User: Which surface does the nanobody cover on this transposon-transfer assisting family protein from Anaerotruncus rubiinfantis?

Target, possibly a single domain: MNPFTTEEMALLCLYDTSSRANLLNDLYTVRPYIDDPEMLVLSKSAASKLIHMSKEDFDRIVFKSPLPQESGADGC

Starting nanobody: EVQLVESGGGLVQAGGSLRLSCVASGIIISEHDLAWYRQPPGNERDWVATIIEGVPDYADSVKGRFTVSRDNAKNTLYLQMNSLEPEDTATYYCWDFDEKIWGQGTLVTVSS

Predicted structure:
């Protein structure tokens, strides 16, 4: 089951979703540079969920932008 | 005034170990989410490790070699670095996610 909200999925699709470790690395690398408080809360929420899931649970997540894409891509 | 002061850096041979310290003032370290970052020469700052809600996590490149810990009595965050490699050469920074402040950094140089 996908633990992320629509907003969290949209955020995560901005980064490298190929592995839990790579995604966490991206989220933590950019975090000091997030100025928008709502985006910071969203980033913290997504990172907390990622930290508490197994790599197996992560590998079952389908990262898909909740917004329509002109290309119709399957992933982010 | 909130301050983070890193120390413990230096020159070490590959395979060696160092323990970095980040002494905090103006906050209670056990109540904050904290991190270690590093900036290799000529590169941007890169995430190394976090301790968020008491749970440590690590970048893949350091997992199994580095350990983050805290000493609440000394209000200090530590980074134990083992099996150091030349690519670990960087200035290491302590970061407080809640206060959005950096320390001044401590230089680690790993020679081959």
């Amino acid at each position: 089951m996908n633990p992320f909200t629509t907003e969290e999925m949209a955020l995560l699709c901005l980064y490298d979703t190929s592995s839990r470790a790579n995604l966490l690395n991206d989220l933590y690398t950019v975090r000091p540079y997030i100025d928008d408080p709502e985006m910071l809360v969203l980033s913290k929420s997504a990172a907390s969920k990622l930290i508490h899931m197994s790599k197996e649970d992560f590998d079952r997540i389908v990262f898909k932008s909740p917004l329509p894409q002109e290309s119709g891509a399957d992933g982010c | 005034e909130v301050q983070l002061v890193e120390s413990g850096g230096g020159l070490v041979q590959a395979g060696g170990s160092l323990r970095l310290s980040c002494v905090a003032s103006g906050i209670i370290i056990s109540e904050h989410d904290l991190a270690w970052y590093r900036q290799p020469p000529g590169n941007e700052r890169d995430w190394v490790a976090t301790i968020i809600e008491g749970v440590p996590d690590y970048a893949d490149s350091v997992k199994g070699r580095f350990t983050v810990s805290r000493d609440n009595a000394k209000n200090t965050l530590y980074l134990q670095m083992n099996s150091l490699e030349p690519e670990d050469t960087a200035t290491y920074y302590c970061w407080d996610f809640d206060e959005k402040i950096w320390g001044q950094g401590t230089l680690v140089t790993v020679s081959s």

Reply: The surface in question is largely helical and mixes aromatic, aliphatic and charged side chains, though the starting nanobody has no reliable placement on it. All structures and outcomes here are computed predictions, and none comes from an assay. Numbering runs sequentially along each chain, without an antibody scheme.

User: What does F97L do in the binder's CDR3?

Reply: It underperforms the start in silico. Leucine replaces an aromatic ring with a smaller branched group, but neither design docks reliably, so contacts cannot explain why.

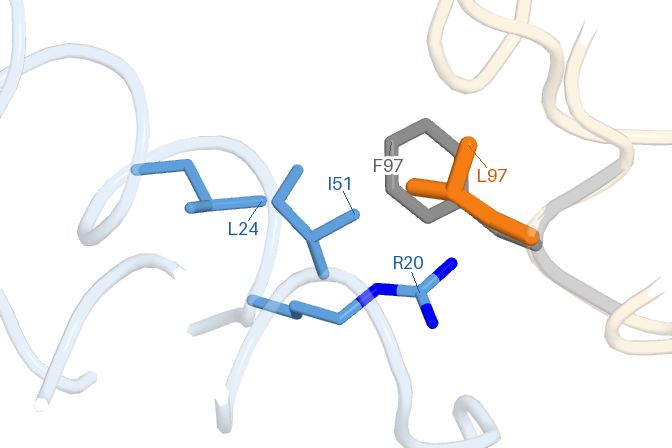
F97L near target R20, L24 and I51, with the old binder overlaid on the new pose (old side chain gray, new orange, target residues blue). Only one of the repeated predictions is pictured each time, with dashes for its possible hydrogen bonds; only those that persist from model to model count as bonds in the text.

User: And T50Y+F97I, in CDR2 and CDR3?

Reply: The calculation disfavors the pair, leaving the start as the running best. The placement remains too uncertain to interpret.

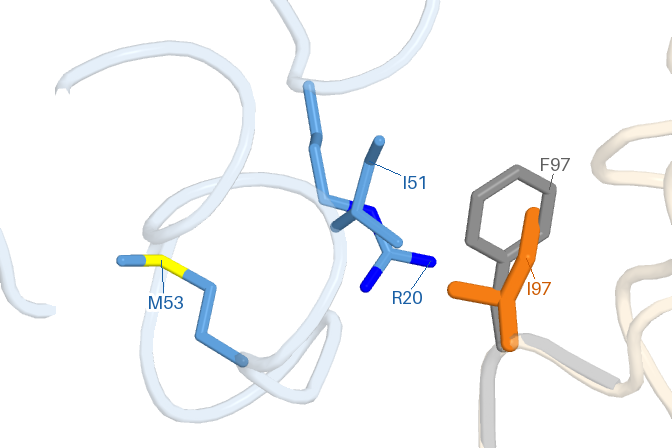
F97I near target R20, I51 and M53, with the old binder overlaid on the new pose.

User: What about removing two CDR2 acids with E53G+D57Y?

Reply: The modelled interface is about as good as before, so the start stays. A pose does emerge, with binder Y57 resting on target I51 and hydrogen-bonding to target H52, while G53 makes no lasting contact.

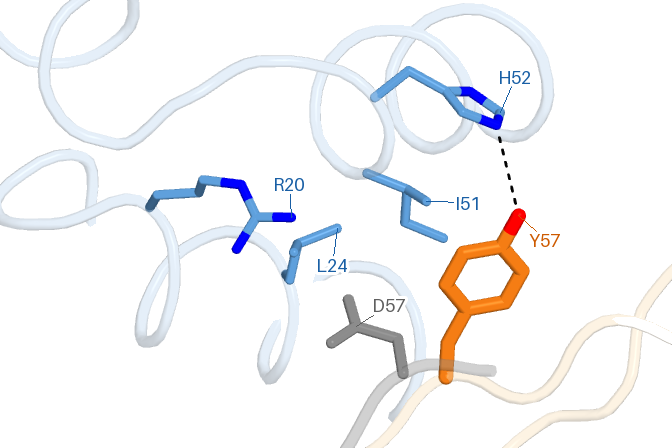
D57Y with target R20, L24, I51 and H52.

User: How does I52E+V55R fare, in the same loop?

Reply: The modelled interface improves greatly, making this the running best. The previously unplaced binder now uses E52 to hydrogen-bond to target Y28 and form a salt bridge with target R31, both natural partners for a carboxylate. Binder R55 lies against target H52 and hydrogen-bonds to it. This round cannot divide the credit.

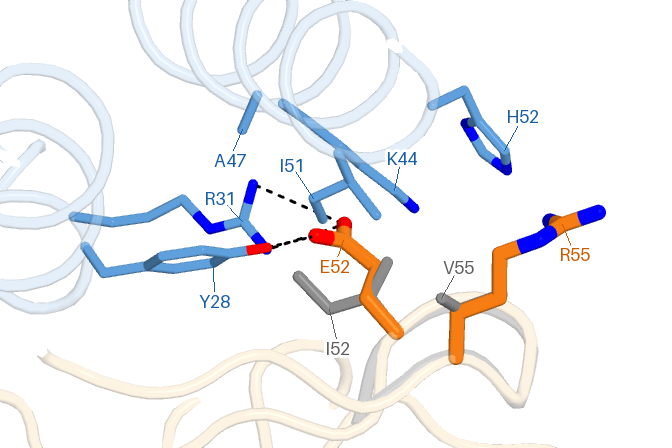
I52E+V55R with target Y28, R31, I51 and H52.

User: What happens with K100R in CDR3?

Reply: It is strongly disfavored by the calculation. Binder K100 only grazes target L40, yet with arginine the pose becomes uncertain despite the conserved charge. That faint contact does not explain the loss.

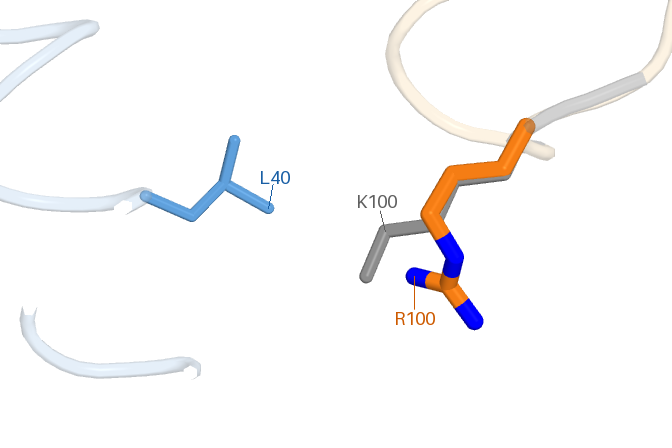
K100R near target L40, overlaid on the earlier pose.

User: And E53H in CDR2?

Reply: The modelled interface deteriorates. Neither side chain holds a steady target contact, so the effect may be indirect: binder D33 loses its salt bridge to target K44, although the backbone of binder W47 gains a hydrogen bond to target T29.

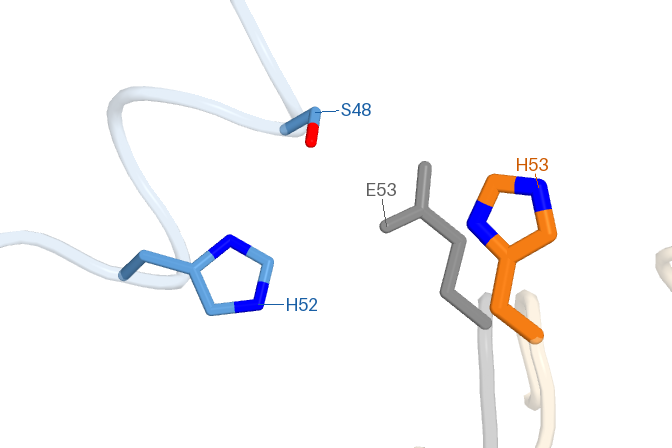
E53H with target S48 and H52.

User: What does K100Y do?

Reply: It underperforms in silico. Where lysine brushes target L40, tyrosine lies against target P32 and L40 and hydrogen-bonds to the backbone of target R31, P32 and I34. Binder R55 and D98 gain polar contacts too, so the contacts leave this outcome unexplained.

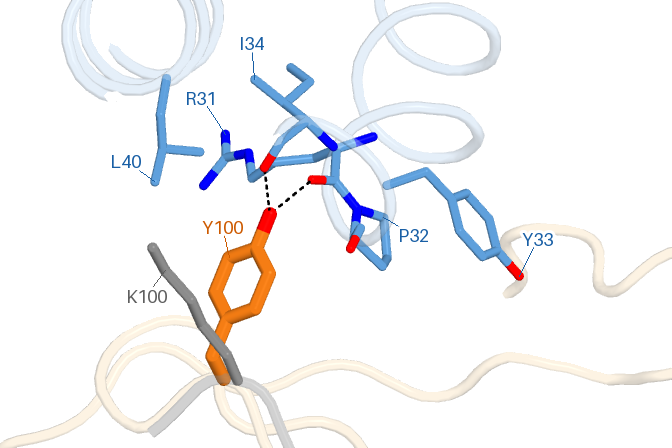
K100Y with target R31, P32, I34 and L40.

User: How about D33E in CDR1?

Reply: The calculation disfavors it. Aspartate forms a salt bridge with target K44, while glutamate finds no steady partner. The extra methylene probably misplaces the charge.

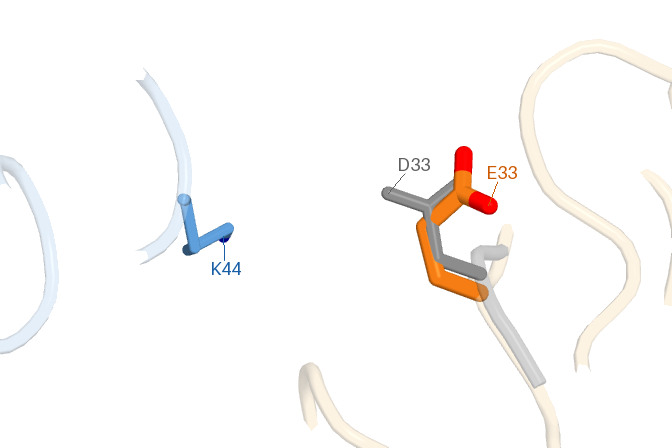
D33E with target K44.

User: And E52L+K100P?

Reply: The modelled interface deteriorates sharply, and no dependable pose remains. Leucine cannot reproduce glutamate's bonds to target Y28 and R31, and proline may distort CDR3 near target L40. Either could be responsible.

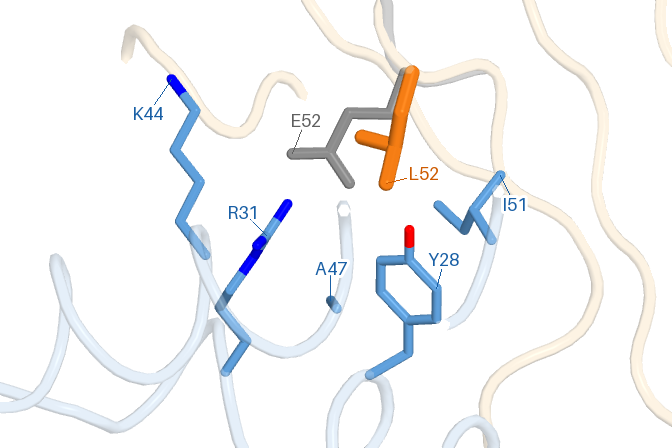
E52L near target Y28, R31 and I51, overlaid on the earlier pose.

User: What comes of D57V in CDR2?

Reply: It outperforms the running best in silico and is carried forward with I52E+V55R. Aspartate only skims target R20, L24 and I51, whereas valine settles against I51, plausibly a better match for that nonpolar side chain. Binder W47 and F97 also gain packing against target T29 and P32, respectively.

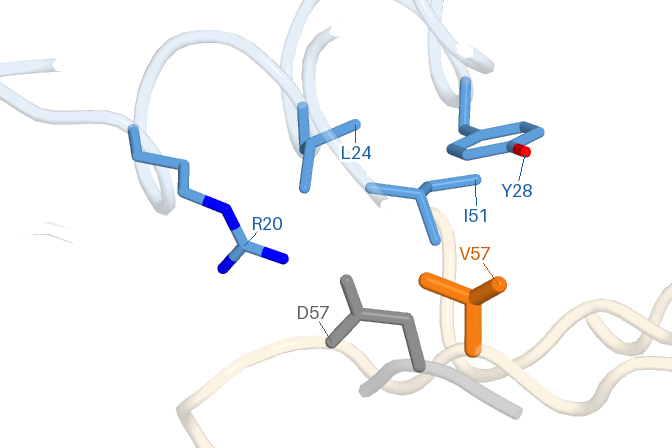
D57V with target R20, L24, Y28 and I51.

User: What about T50L+F97N?

Reply: The calculation heavily disfavors it. Beforehand, binder T50 rests on target Y28, and F97 covers target Y28, R31 and P32. Afterwards the binder cannot be placed reliably, perhaps through crowding by leucine, loss of the ring, or both.

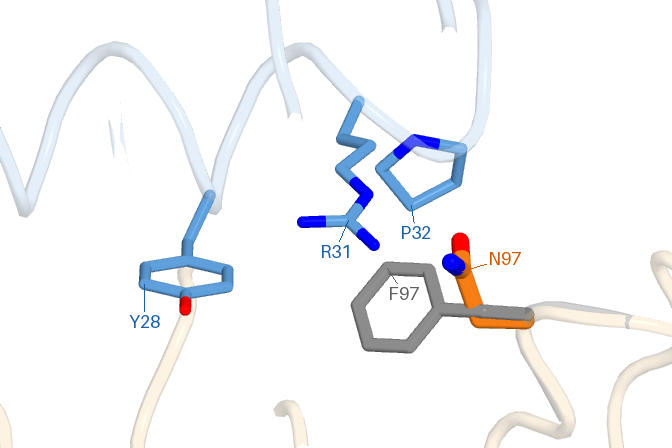
F97N near target Y28, R31 and P32, overlaid on the earlier pose.

User: How does R55V+K100R fare?

Reply: The modelled interface improves, giving a new running best. The restored binder V55 gives up a hydrogen bond to target H52 but still leans on target I51 and H52. Binder R100 sits more closely against target L40 than lysine does and hydrogen-bonds to the backbone of target R31, P32 and I34, whose carbonyls suit a guanidinium group. Since K100R alone is disfavored earlier, its effect seems to depend on context, here valines at binder positions 55 and 57.

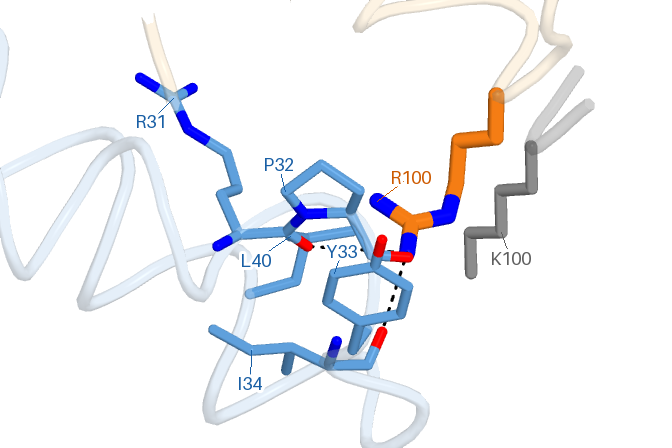
K100R with target R31, P32, I34 and L40.

User: And T50F+V57Q, both in CDR2?

Reply: It underperforms badly in silico. The fit of binder T50 on target Y28 and V57 on target I51 gives way to an uncertain pose. Phenylalanine may be too bulky, or glutamine too polar.

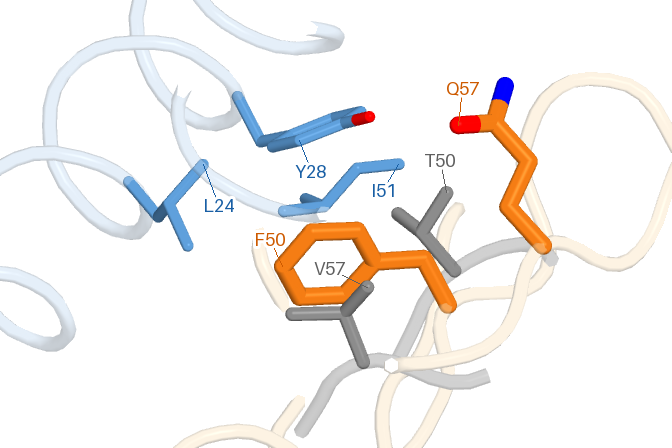
T50F+V57Q with target L24, Y28 and I51.

User: What does E52D+R100K do, with both charges conserved?

Reply: It is disfavored by the calculation. Binder D52 keeps the bonds to target Y28 and R31, but K100 loses arginine's backbone hydrogen bonds, and V55 slips off target H52. Those losses are a plausible cause, though neither substitution is isolated.

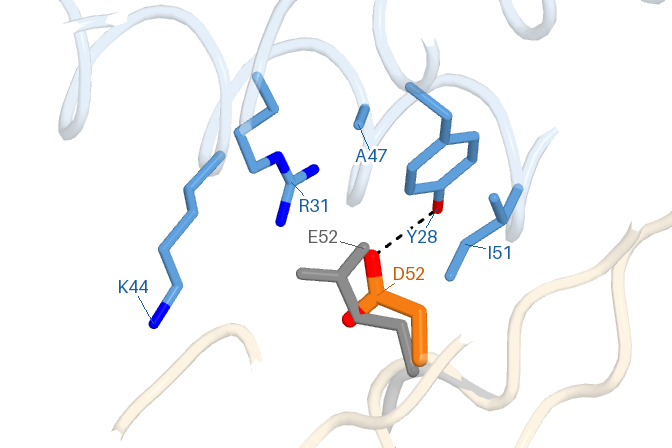
E52D with target Y28, R31 and I51.

User: And F97N+R100T in CDR3?

Reply: The modelled interface deteriorates. Binder N97 hydrogen-bonds to target R31 but lacks phenylalanine's contact with target Y28. Binder T100 has no steady partner, probably being too short to reach the backbone that arginine engages.

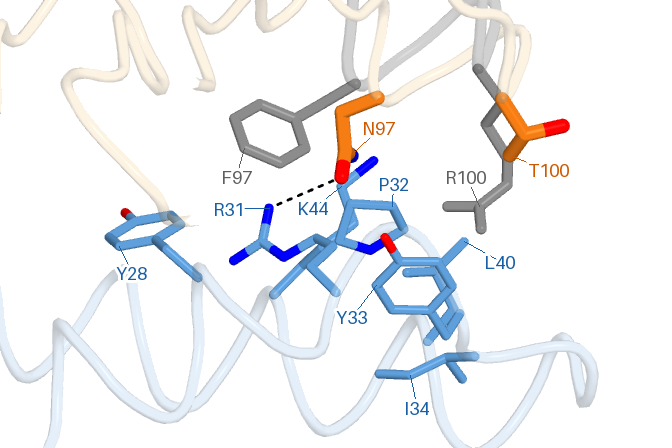
F97N+R100T with target Y28, R31, P32, I34 and L40.

User: How about W95F+F97L, also in CDR3?

Reply: It roughly ties in silico, so the running best stands. Binder F95 meets target P32 as tryptophan does, while L97 only brushes target Y28 and R31. Looser packing there appears tolerable in this pairing.

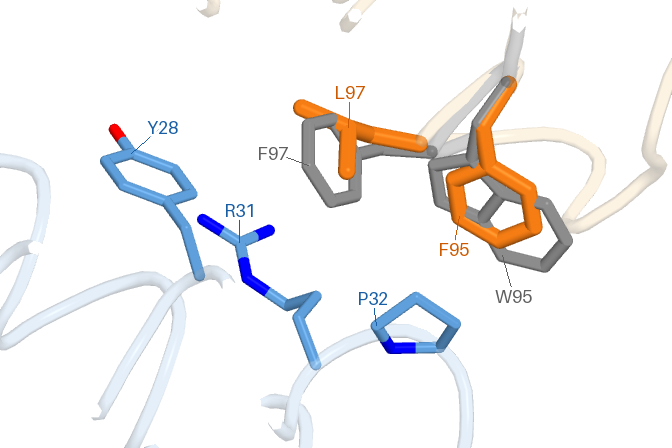
W95F+F97L with target Y28, R31 and P32.

User: What happens with E52T+R100L?

Reply: It underperforms by a wide margin in silico. Binder T52 loses the bonds to target Y28 and R31, L100 keeps none of arginine's contacts, and V55 leaves target I51 and H52. Removing both polar anchors together probably accounts for the large drop.

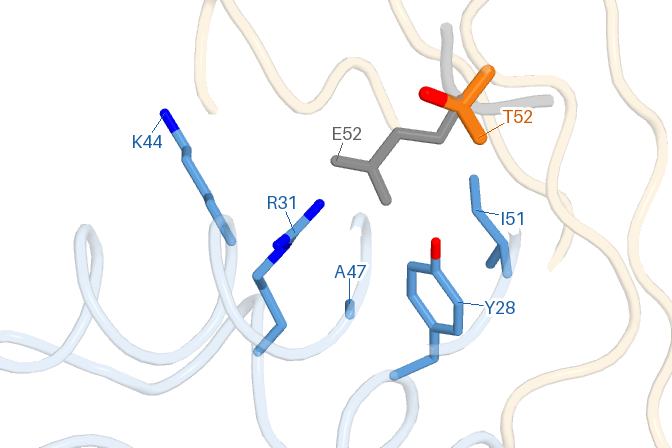
E52T with target Y28, R31 and I51.

User: And T50P?

Reply: The calculation strongly disfavors it. Proline rests on target Y28 as threonine does, but binder Y37, E53 and V55 lose packing against target Y28, H52 and I51, respectively. Despite new hydrogen bonds from binder D46 and W47, proline's constrained backbone may unsettle the surrounding fit.

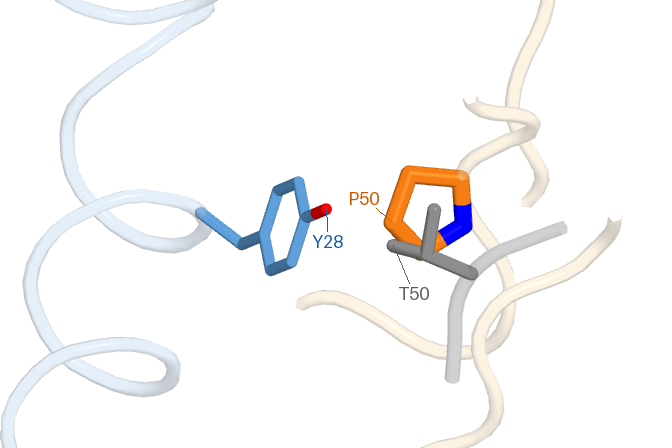
T50P with target Y28.

User: Which design is best overall?

Reply: The one carrying I52E+D57V+K100R, which far outperforms the start in silico and has a confidently predicted interface.

Final nanobody: EVQLVESGGGLVQAGGSLRLSCVASGIIISEHDLAWYRQPPGNERDWVATIEEGVPVYADSVKGRFTVSRDNAKNTLYLQMNSLEPEDTATYYCWDFDERIWGQGTLVTVSS

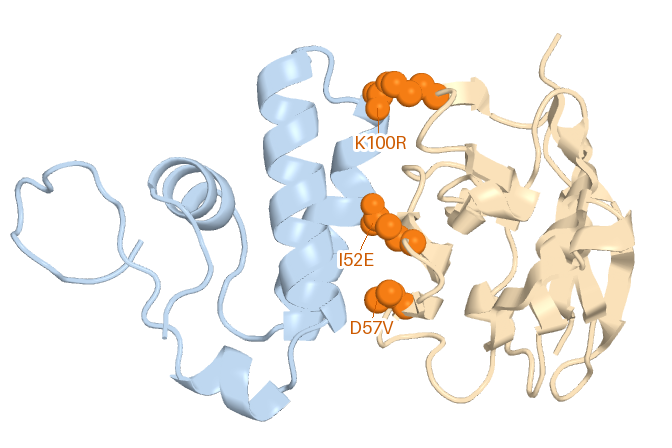
The final complex, with the target pale blue, the binder pale orange and the I52E+D57V+K100R side chains as orange spheres.

User: What does this target want from a binder?

Reply: The predictions favor two polar anchors: glutamate at binder position 52 for target Y28 and R31, and arginine at 100 for the backbone of target R31, P32 and I34. That arginine is favored only alongside valines at 55 and 57, which cover target I51 and H52. Around target Y28 and P32, they favor keeping the binder's small T50 and an aromatic surface built from framework Y37, W47 and W102 and CDR3 W95 and F97, although W95F+F97L is tolerated.

They argue against proline at binder position 50, glutamate at 33, histidine at 53 and tyrosine at 100. On the weaker evidence of paired substitutions, they also disfavor bulk at 50, loss of the acid at 52 and asparagine at 97.